Researcher: What is the target, and where does the antibody sit on it?

Modeller: It is a winged helix-turn-helix domain-containing protein from the TACK group of archaea. The site is mostly helical, with neighbouring strand and loop residues. All structures and binding effects here are model predictions, not experimental findings.

Researcher: The target sequence is: MMQKKKKANVPIYKVANDILLEIMDAGEISLERLALKTGYSEYDIVKAWRSIMDDVNYIGFTEDRVFFVFKKYREEAKKDAQRLRQLREEGEEGEVMEVV

The starting antibody Fv is: VH: EVQLQQSGPELVQPGASVKISCKTSGYRGTRQSIHWVKQSHGKSLEWIGGISLRRGRASYKQSFKDKATLTVDKSSSTAYMELNSLTSEDSAVYYCATNTFDYWGQGTLVTVSA VL: DILLTQSPAILSVSPGERVSFSCRASQSIFFILHWFQQRINGSPRLLIEYSMSSMSGIPSRFSGSGSGTDFTLTINSVESEDIADYYCQQVRKRSFTFGSGTKLEIK

A model of the two together, with the target as the first chain:
Amino acid sequence: MMQKKKKANVPIYKVANDILLEIMDAGEISLERLALKTGYSEYDIVKAWRSIMDDVNYIGFTEDRVFFVFKKYREEAKKDAQRLRQLREEGEEGEVMEVV
Amino acid sequence: EVQLQQSGPELVQPGASVKISCKTSGYRGTRQSIHWVKQSHGKSLEWIGGISLRRGRASYKQSFKDKATLTVDKSSSTAYMELNSLTSEDSAVYYCATNTFDYWGQGTLVTVSA
Amino acid sequence: DILLTQSPAILSVSPGERVSFSCRASQSIFFILHWFQQRINGSPRLLIEYSMSSMSGIPSRFSGSGSGTDFTLTINSVESEDIADYYCQQVRKRSFTFGSGTKLEIK
């Protein structure tokens, strides 16, 4: 019947926060996999990324459509993602904190 | 509604510097940035660089690294671009735009006299 | 840098005709391409974002298509107010390159 539905009408800042958490946790994740994992369309993910990329200089986007955390920041990013997931489980939510 | 208001036209001599402002209104958020674009008369558009409003961190096209300096004043929501060591080749209209390029300033004409 | 090649440099058409603008990228930019209109003495105006998404307030006669390296902007039935220069821009990566533009003229 239906696979995972694409999320719509979500504010761009929420899409941005969600994808940052997934990228920081994974260290490296393709656009396709990120869309499957978050439920956002590839279009919405790219639009959200473009809106924040100047501020998140520790993340890159390759020609093969892979998001990655630059090597020297990967351990710190992963810890920050885990901390932010914990805060969400406790009902506290805000902007994704800076890794750098 | 987002609005980008640029400073007025500049007539300057070779070797001088000029500082162009881009005042933002309605452009809310902590992860926003302002980008700068050059358009010489009768030519296409050329990206110069962009600056994060939150961090004040700038990035530049390599060819503009020694020509342009981007800064921001968070308290007034104003971005600045300074162009140094001006030559006639720097005569152009300069635009500021939002990082998604959906909003543009009206442009600032810089004329470097011969 | 990703080079964008726009063709033709000038399109000269009669009112009511269908017209297409071509933009080719030197490497894949997926769907991450914008189309702009610039009227004389005006600022660039974003018409189509991400290859095919029309901005709010853009007349329905404008549409975009393509992915990878080949992109097209189409005006279904040209009106006199469409006289302008049209630019494509890749926004996949810095340096956010623009094409050289296509001038639309009305015969």

How do they meet?

Modeller: H: and L: mark heavy and light chain residues, target residues have no prefix, and numbering is sequential along each chain. The heavy chain surrounds the acidic D54 and D55, while the light chain covers Y43, V46, K47 and R50 and reaches E63.

Researcher: I only have budget for variants that improve binding. Does H:R57N/L:K93R qualify?

Modeller: It doesn't; predicted binding is flat. In CDR-H2, H:N57 trades packing on target N57 for a hydrogen bond to the D54 backbone. In CDR-L3, L:R93 forms a salt bridge with E63, but L:R92 stops packing there. The gains and losses may cancel.

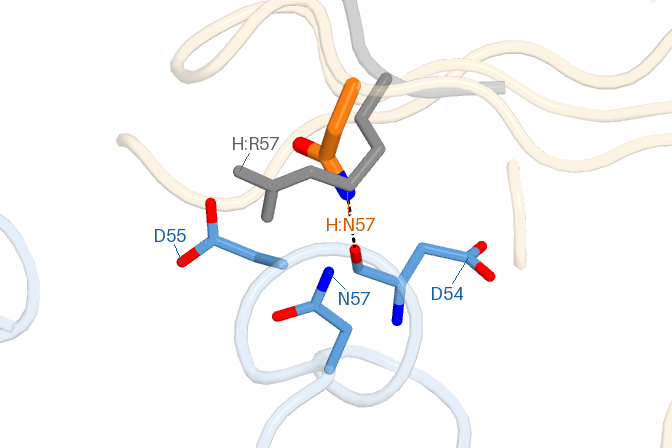
H:R57N beside D54, D55 and N57, with the old side chain gray, the new one orange and target residues blue. Only one of the repeated predictions is pictured each time, with dashes for its possible hydrogen bonds; the description keeps to bonds found in a majority of the models.

Researcher: If we introduce H:R31F/L:S53N/L:F96H, should we expect improvement?

Modeller: No, expect a decline. In CDR-H1, H:F31 keeps the packing on I52 and D55 but cannot form arginine's salt bridge. L:N53 packs on Y43, while L:H96 exchanges packing on R50 and M53 for a hydrogen bond to R50. The H:R54 salt bridge to D55 and the L:V91 backbone bond to R50 also disappear, so blame is hard to assign.

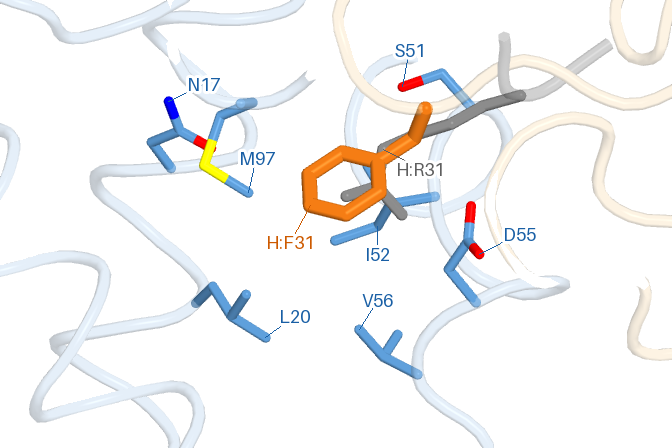
H:R31F near S51, I52 and D55.

Researcher: Predict the effect of H:N99P/H:T100F/L:S53G on complex formation.

Modeller: It is predicted to be strongly disfavoured, with no reliable pose. In the incumbent, our best design so far, CDR-H3 hydrogen-bonds to R50 and S51 through H:N99 and packs on S51 through H:T100. Proline lacks a backbone NH, and phenylalanine may crowd the helix. L:S53 only grazes Y43.

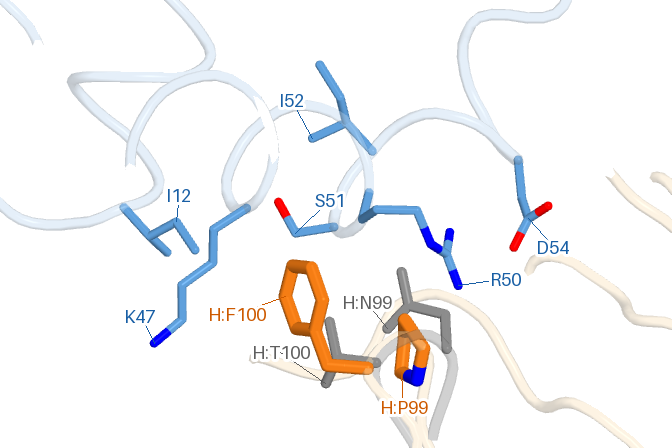
H:N99P/H:T100F overlaid on the incumbent's pose near R50, S51 and D54.

Researcher: Does H:R55Y/H:R57N/L:F96D improve affinity?

Modeller: No, predicted affinity drops sharply, and no dependable pose emerges. The replaced side chains pack on D55, N57 and the R50/M53 pair, respectively. H:R57N is tolerated in another variant, so I suspect removing a second positive charge near D55, or putting aspartate against the greasy M53.

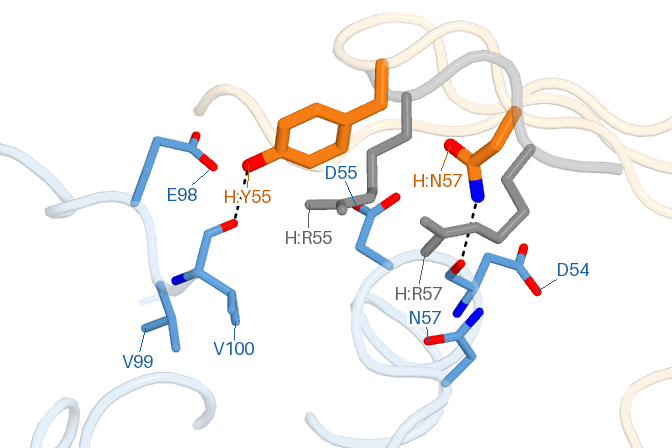
H:R55Y/H:R57N near D54, D55 and N57.

Researcher: Is H:R31S/L:F30L/L:Y50N worth my budget?

Modeller: It isn't; predicted binding falls steeply, leaving the pose uncertain. The incumbent's H:R31 pairs with D55, L:F30 in CDR-L1 packs on target L31 and R65, and L:Y50 in CDR-L2 covers Y43 and K47. Every replacement is smaller, which plausibly sacrifices too much contact surface.

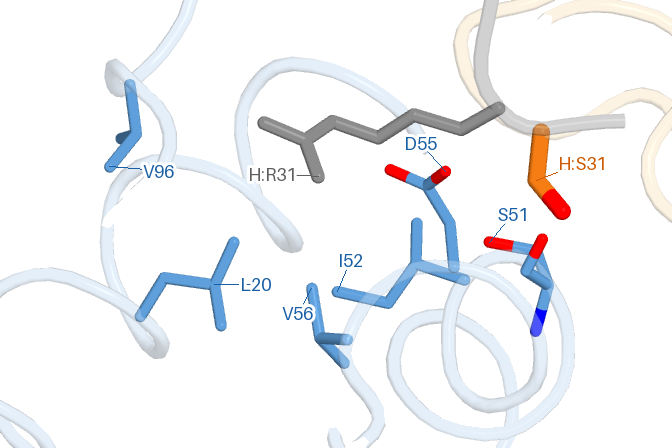
H:R31S overlaid on the incumbent's pose near I52 and D55.

Researcher: Should we expect H:T30D/H:S52G/H:N99L to improve the binder?

Modeller: No, expect a decline, and a different pose. H:D30 makes no stable contact where threonine grazes E95. H:G52 loses the hydrogen bond to D55, and H:L99 packs on target L87 instead of bonding to R50 and S51. Those polar contacts may help fix the original orientation.

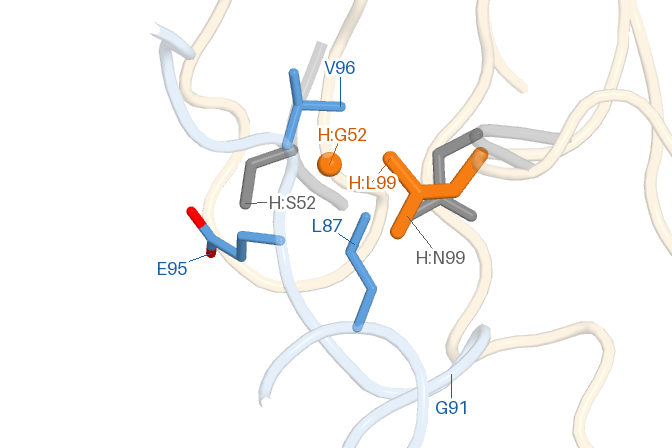
H:N99L/H:S52G near L87, E95 and V96, with the incumbent overlaid on the variant's pose.

Researcher: What does L:F30Q/L:F31K/L:S53Y do to complex formation?

Modeller: Complex formation is predicted to be heavily disfavoured, with no trustworthy placement. Flexible polar chains replace the CDR-L1 rings that pack on target L31, R65, Y43 and V46. Losing that hydrophobic cover is a likely cause, although the bulkier L:Y53 beside Y43 could contribute.

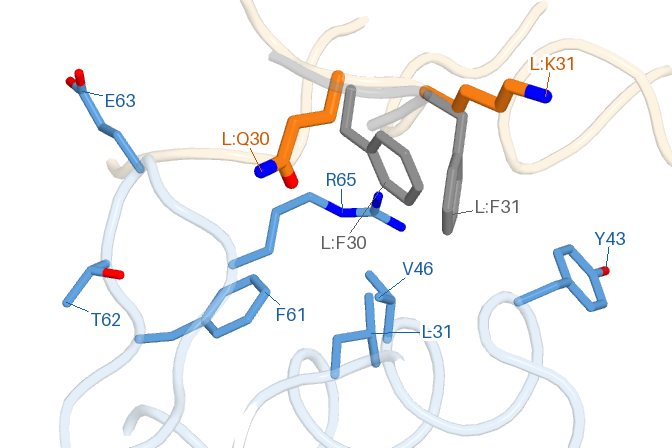
L:F30Q/L:F31K near target L31, Y43, V46 and R65.

Researcher: Tell me whether H:S33R/H:R55I/L:I32T raises affinity.

Modeller: No, predicted affinity falls far, and the antibody finds no convincing pose. The small H:S33 hydrogen-bonds to D54, where arginine may be too long despite its suitable charge. The other mutations remove a positive charge beside D55 and shrink the hydrophobic side chain against V46.

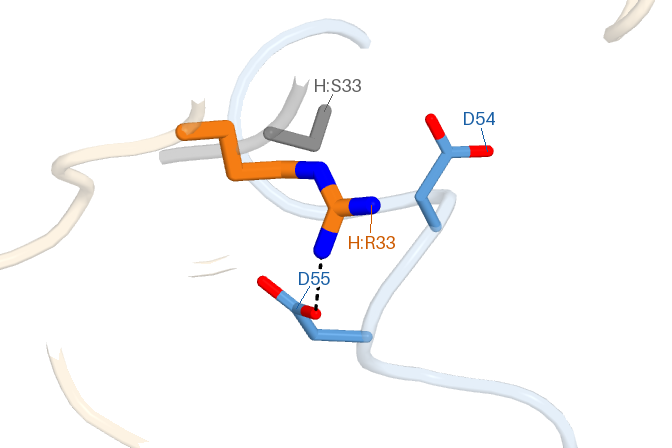
H:S33R beside D54 and D55.

Researcher: Does H:R31F/L:V91T/L:R92M qualify for the budget?

Modeller: It doesn't; predicted binding is about level. H:F31 gives up the D55 salt bridge but packs on S51, I52 and V96. L:T91 loses the backbone bond to R50, and L:M92 keeps packing on E63 without arginine's bond to the T62 backbone. New packing may offset the polar losses.

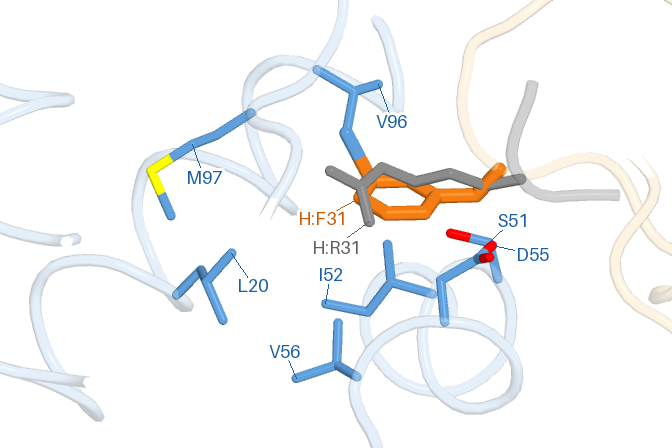
H:R31F among S51, I52, D55 and V96.

Researcher: If we introduce H:R57F/L:S53K, should we expect a gain?

Modeller: Yes, improvement is expected, and this becomes the incumbent. H:F57 packs on D55 as well as N57, and H:S52 now packs on D54. L:K53 lies against Y43, which serine hardly reaches. Both mutations plausibly add contact surface, though their shares cannot be separated.

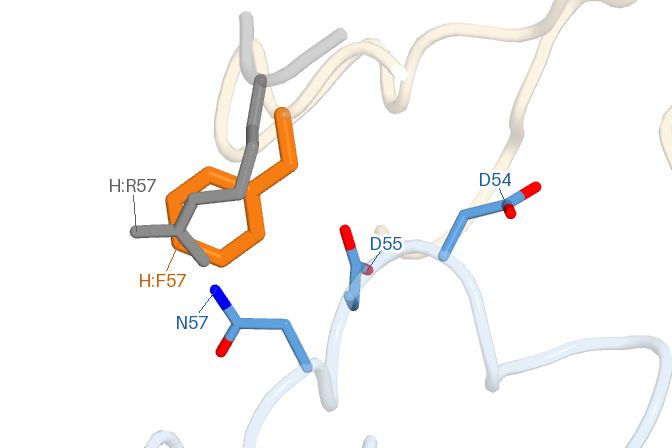
H:R57F beside D54, D55 and N57.

Researcher: Predict how H:F57I/L:K93Q affects complex formation.

Modeller: It is predicted to be essentially unaffected, so the incumbent stays. H:I57 keeps N57 but loses D55. L:Q93 drops the salt bridge that lysine makes with E63 in the incumbent, while L:Q27 gains a hydrogen bond there, perhaps compensating. Neither the ring nor that charge looks essential.

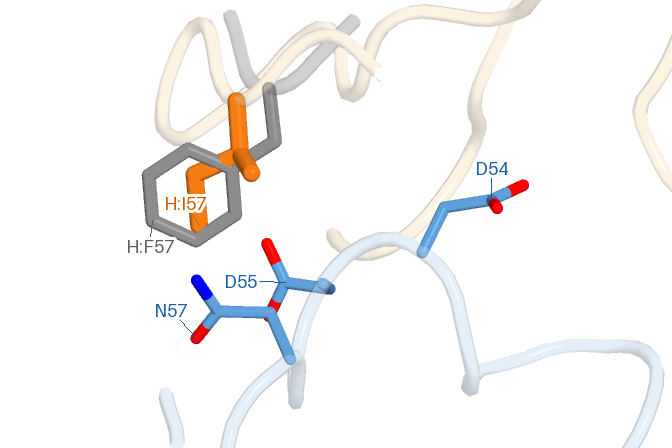
H:F57I beside D54, D55 and N57.

Researcher: Does affinity improve with H:T100R/L:V91L?

Modeller: No, predicted affinity drops a long way. Where threonine lightly touches S51, H:R100 brings a positive charge close to K47, probably causing repulsion. L:L91 packs on R50 but loses the backbone hydrogen bond. That bond also goes in the tolerated L:V91T variant, so I suspect charge or bulk more.

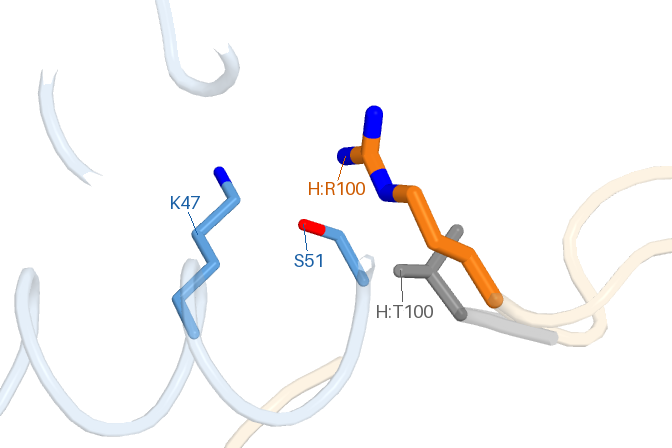
H:T100R near K47 and S51.

Researcher: Would H:R31K/H:F101L/L:E49A earn a place in the budget?

Modeller: It wouldn't; predicted binding is far weaker and the pose changes. H:K31 pairs with E90 instead of contacting N17, I52 and D55. H:L101 loses a light touch on R50, and the framework mutation L:E49A removes the salt bridge to K47. That bridge may be an anchor, but it is not tested alone.

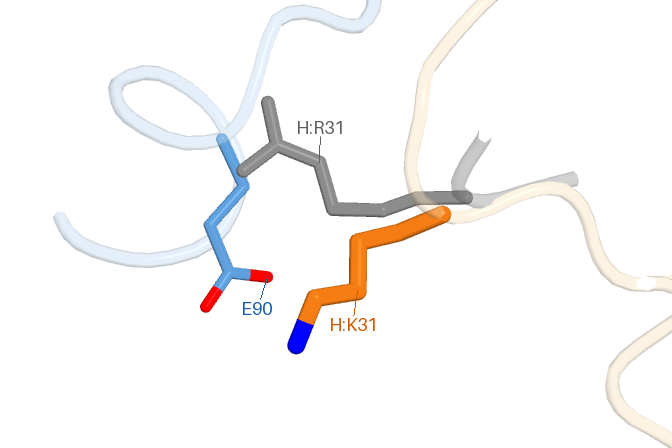
H:R31K near E90, with the incumbent overlaid on the variant's pose.

Researcher: Should we expect improvement from H:G29D/H:F57W/L:R92M?

Modeller: Yes, improvement is expected, making this the incumbent. H:W57 keeps the packing on D55 and N57 with a broader ring. Nearby, H:R55 gains a salt bridge to D55 and a bond to the V100 backbone, and L:Q27 bonds to E63. H:D29 makes only glancing contacts, as glycine does, and L:M92 loses the T62 bond. The gain may therefore be indirect, through better seating of CDR-H2.

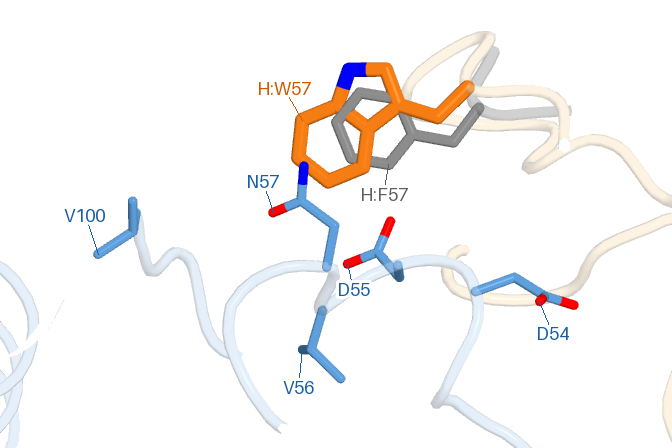
H:F57W near D55, N57 and V100.

Researcher: What is the predicted effect of H:S33R/L:F96L on complex formation?

Modeller: It is strongly disfavoured in the prediction. H:R33 forms salt bridges with D54 and D55, yet H:R31 loses its contacts with Y13, N17 and D55. L:L96 only brushes R50, where phenylalanine packs on R50 and M53. Added salt bridges apparently cannot repay crowding, lost packing, or both.

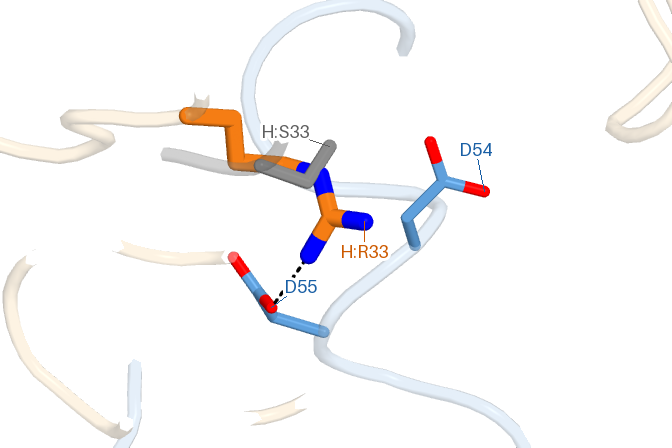
H:S33R next to D54 and D55.

Researcher: Does H:R31P/H:F101Y give higher affinity?

Modeller: No, predicted affinity is steady, and the incumbent remains. H:P31 gives up hydrogen bonds to Y13 and N17 and nearly all of arginine's packing, and H:R55 loses its salt bridge. H:Y101 grazes R50 just as phenylalanine does. L:Y50 gains packing on R50 and L:M92 on F61, but the contacts don't fully explain the tolerance.

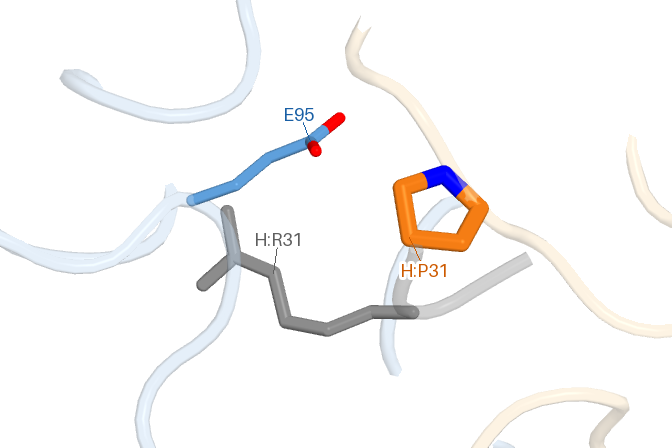
H:R31P with E95, the incumbent overlaid on the variant's pose.

Researcher: Does H:S52R/L:Y50N merit the budget?

Modeller: It doesn't; predicted binding drops sharply, with no credible pose. H:S52 sits against D54, possibly leaving no room for arginine. L:Y50 spans Y43, V46 and K47, a surface asparagine is probably too small to cover.

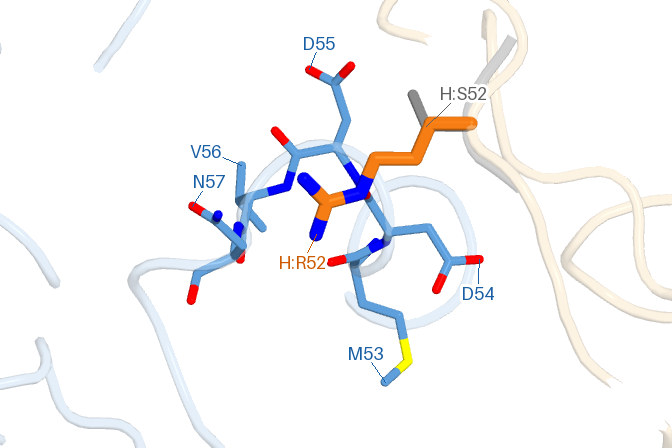
H:S52R overlaid on the incumbent's pose near D54, D55 and N57.

Researcher: If we introduce H:R31K/H:R55K/L:F31H, should the binder improve?

Modeller: No, expect a decline. H:K31 retains only the I52 packing. H:K55 still packs on D55 but loses the salt bridge and the backbone bonds to D55, V99 and V100. L:H31 scarcely touches Y43 and V46, where phenylalanine packs. Lysine keeps the charge but lacks arginine's branched hydrogen-bonding group, which may matter alongside the lost packing.

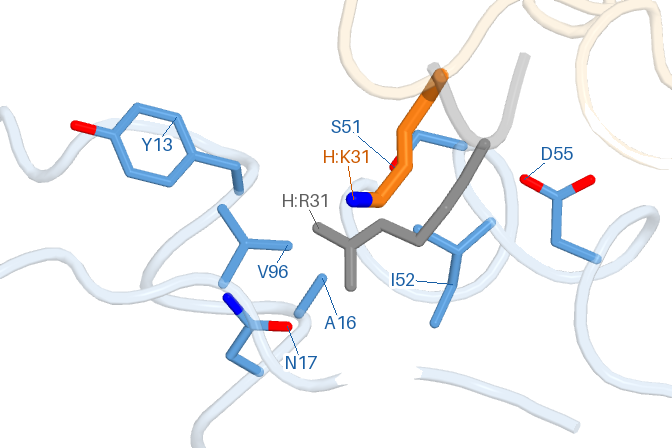
H:R31K near Y13, N17, I52 and D55.

Researcher: Which design comes out best overall?

Modeller: The one carrying H:G29D/H:R57W/L:S53K/L:R92M. It is predicted to bind far better than the start, with moderate confidence in the interface.

Its sequence is: VH: EVQLQQSGPELVQPGASVKISCKTSGYRDTRQSIHWVKQSHGKSLEWIGGISLRRGWASYKQSFKDKATLTVDKSSSTAYMELNSLTSEDSAVYYCATNTFDYWGQGTLVTVSA VL: DILLTQSPAILSVSPGERVSFSCRASQSIFFILHWFQQRINGSPRLLIEYSMKSMSGIPSRFSGSGSGTDFTLTINSVESEDIADYYCQQVMKRSFTFGSGTKLEIK

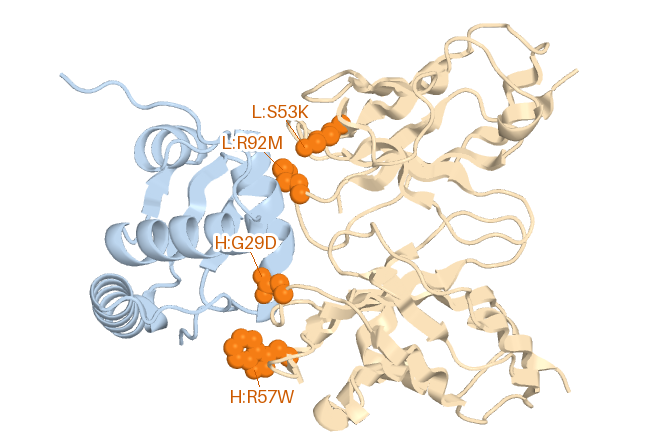
The whole final complex, with the target pale blue, the binder pale orange and side chains differing from the start as orange spheres.

Researcher: What does this target want from a binder?

Modeller: Because the mutations come in groups, these preferences are inferences. Around D54 and D55, the predictions favour small polar residues at H:S33 and H:S52, hydrogen bonding from H:H35, and arginines reaching in from H:R54, H:R55 and L:R94. A broad ring such as H:W57 suits D55 and N57, although isoleucine can stand in for phenylalanine there.

Along the helix, they favour aromatic cover from L:F31 and L:Y50 over Y43 and V46, and from L:F96 over R50 and M53. L:K53 adds packing on Y43, L:E49 supplies a negative partner for K47, and the compact H:N99 and H:T100 fit against R50 and S51. H:R31 and the contacts around E63 appear more negotiable.

The predictions argue against crowding D54 with long side chains, placing positive charge near K47, and replacing the light chain's aromatic residues with smaller or more polar ones.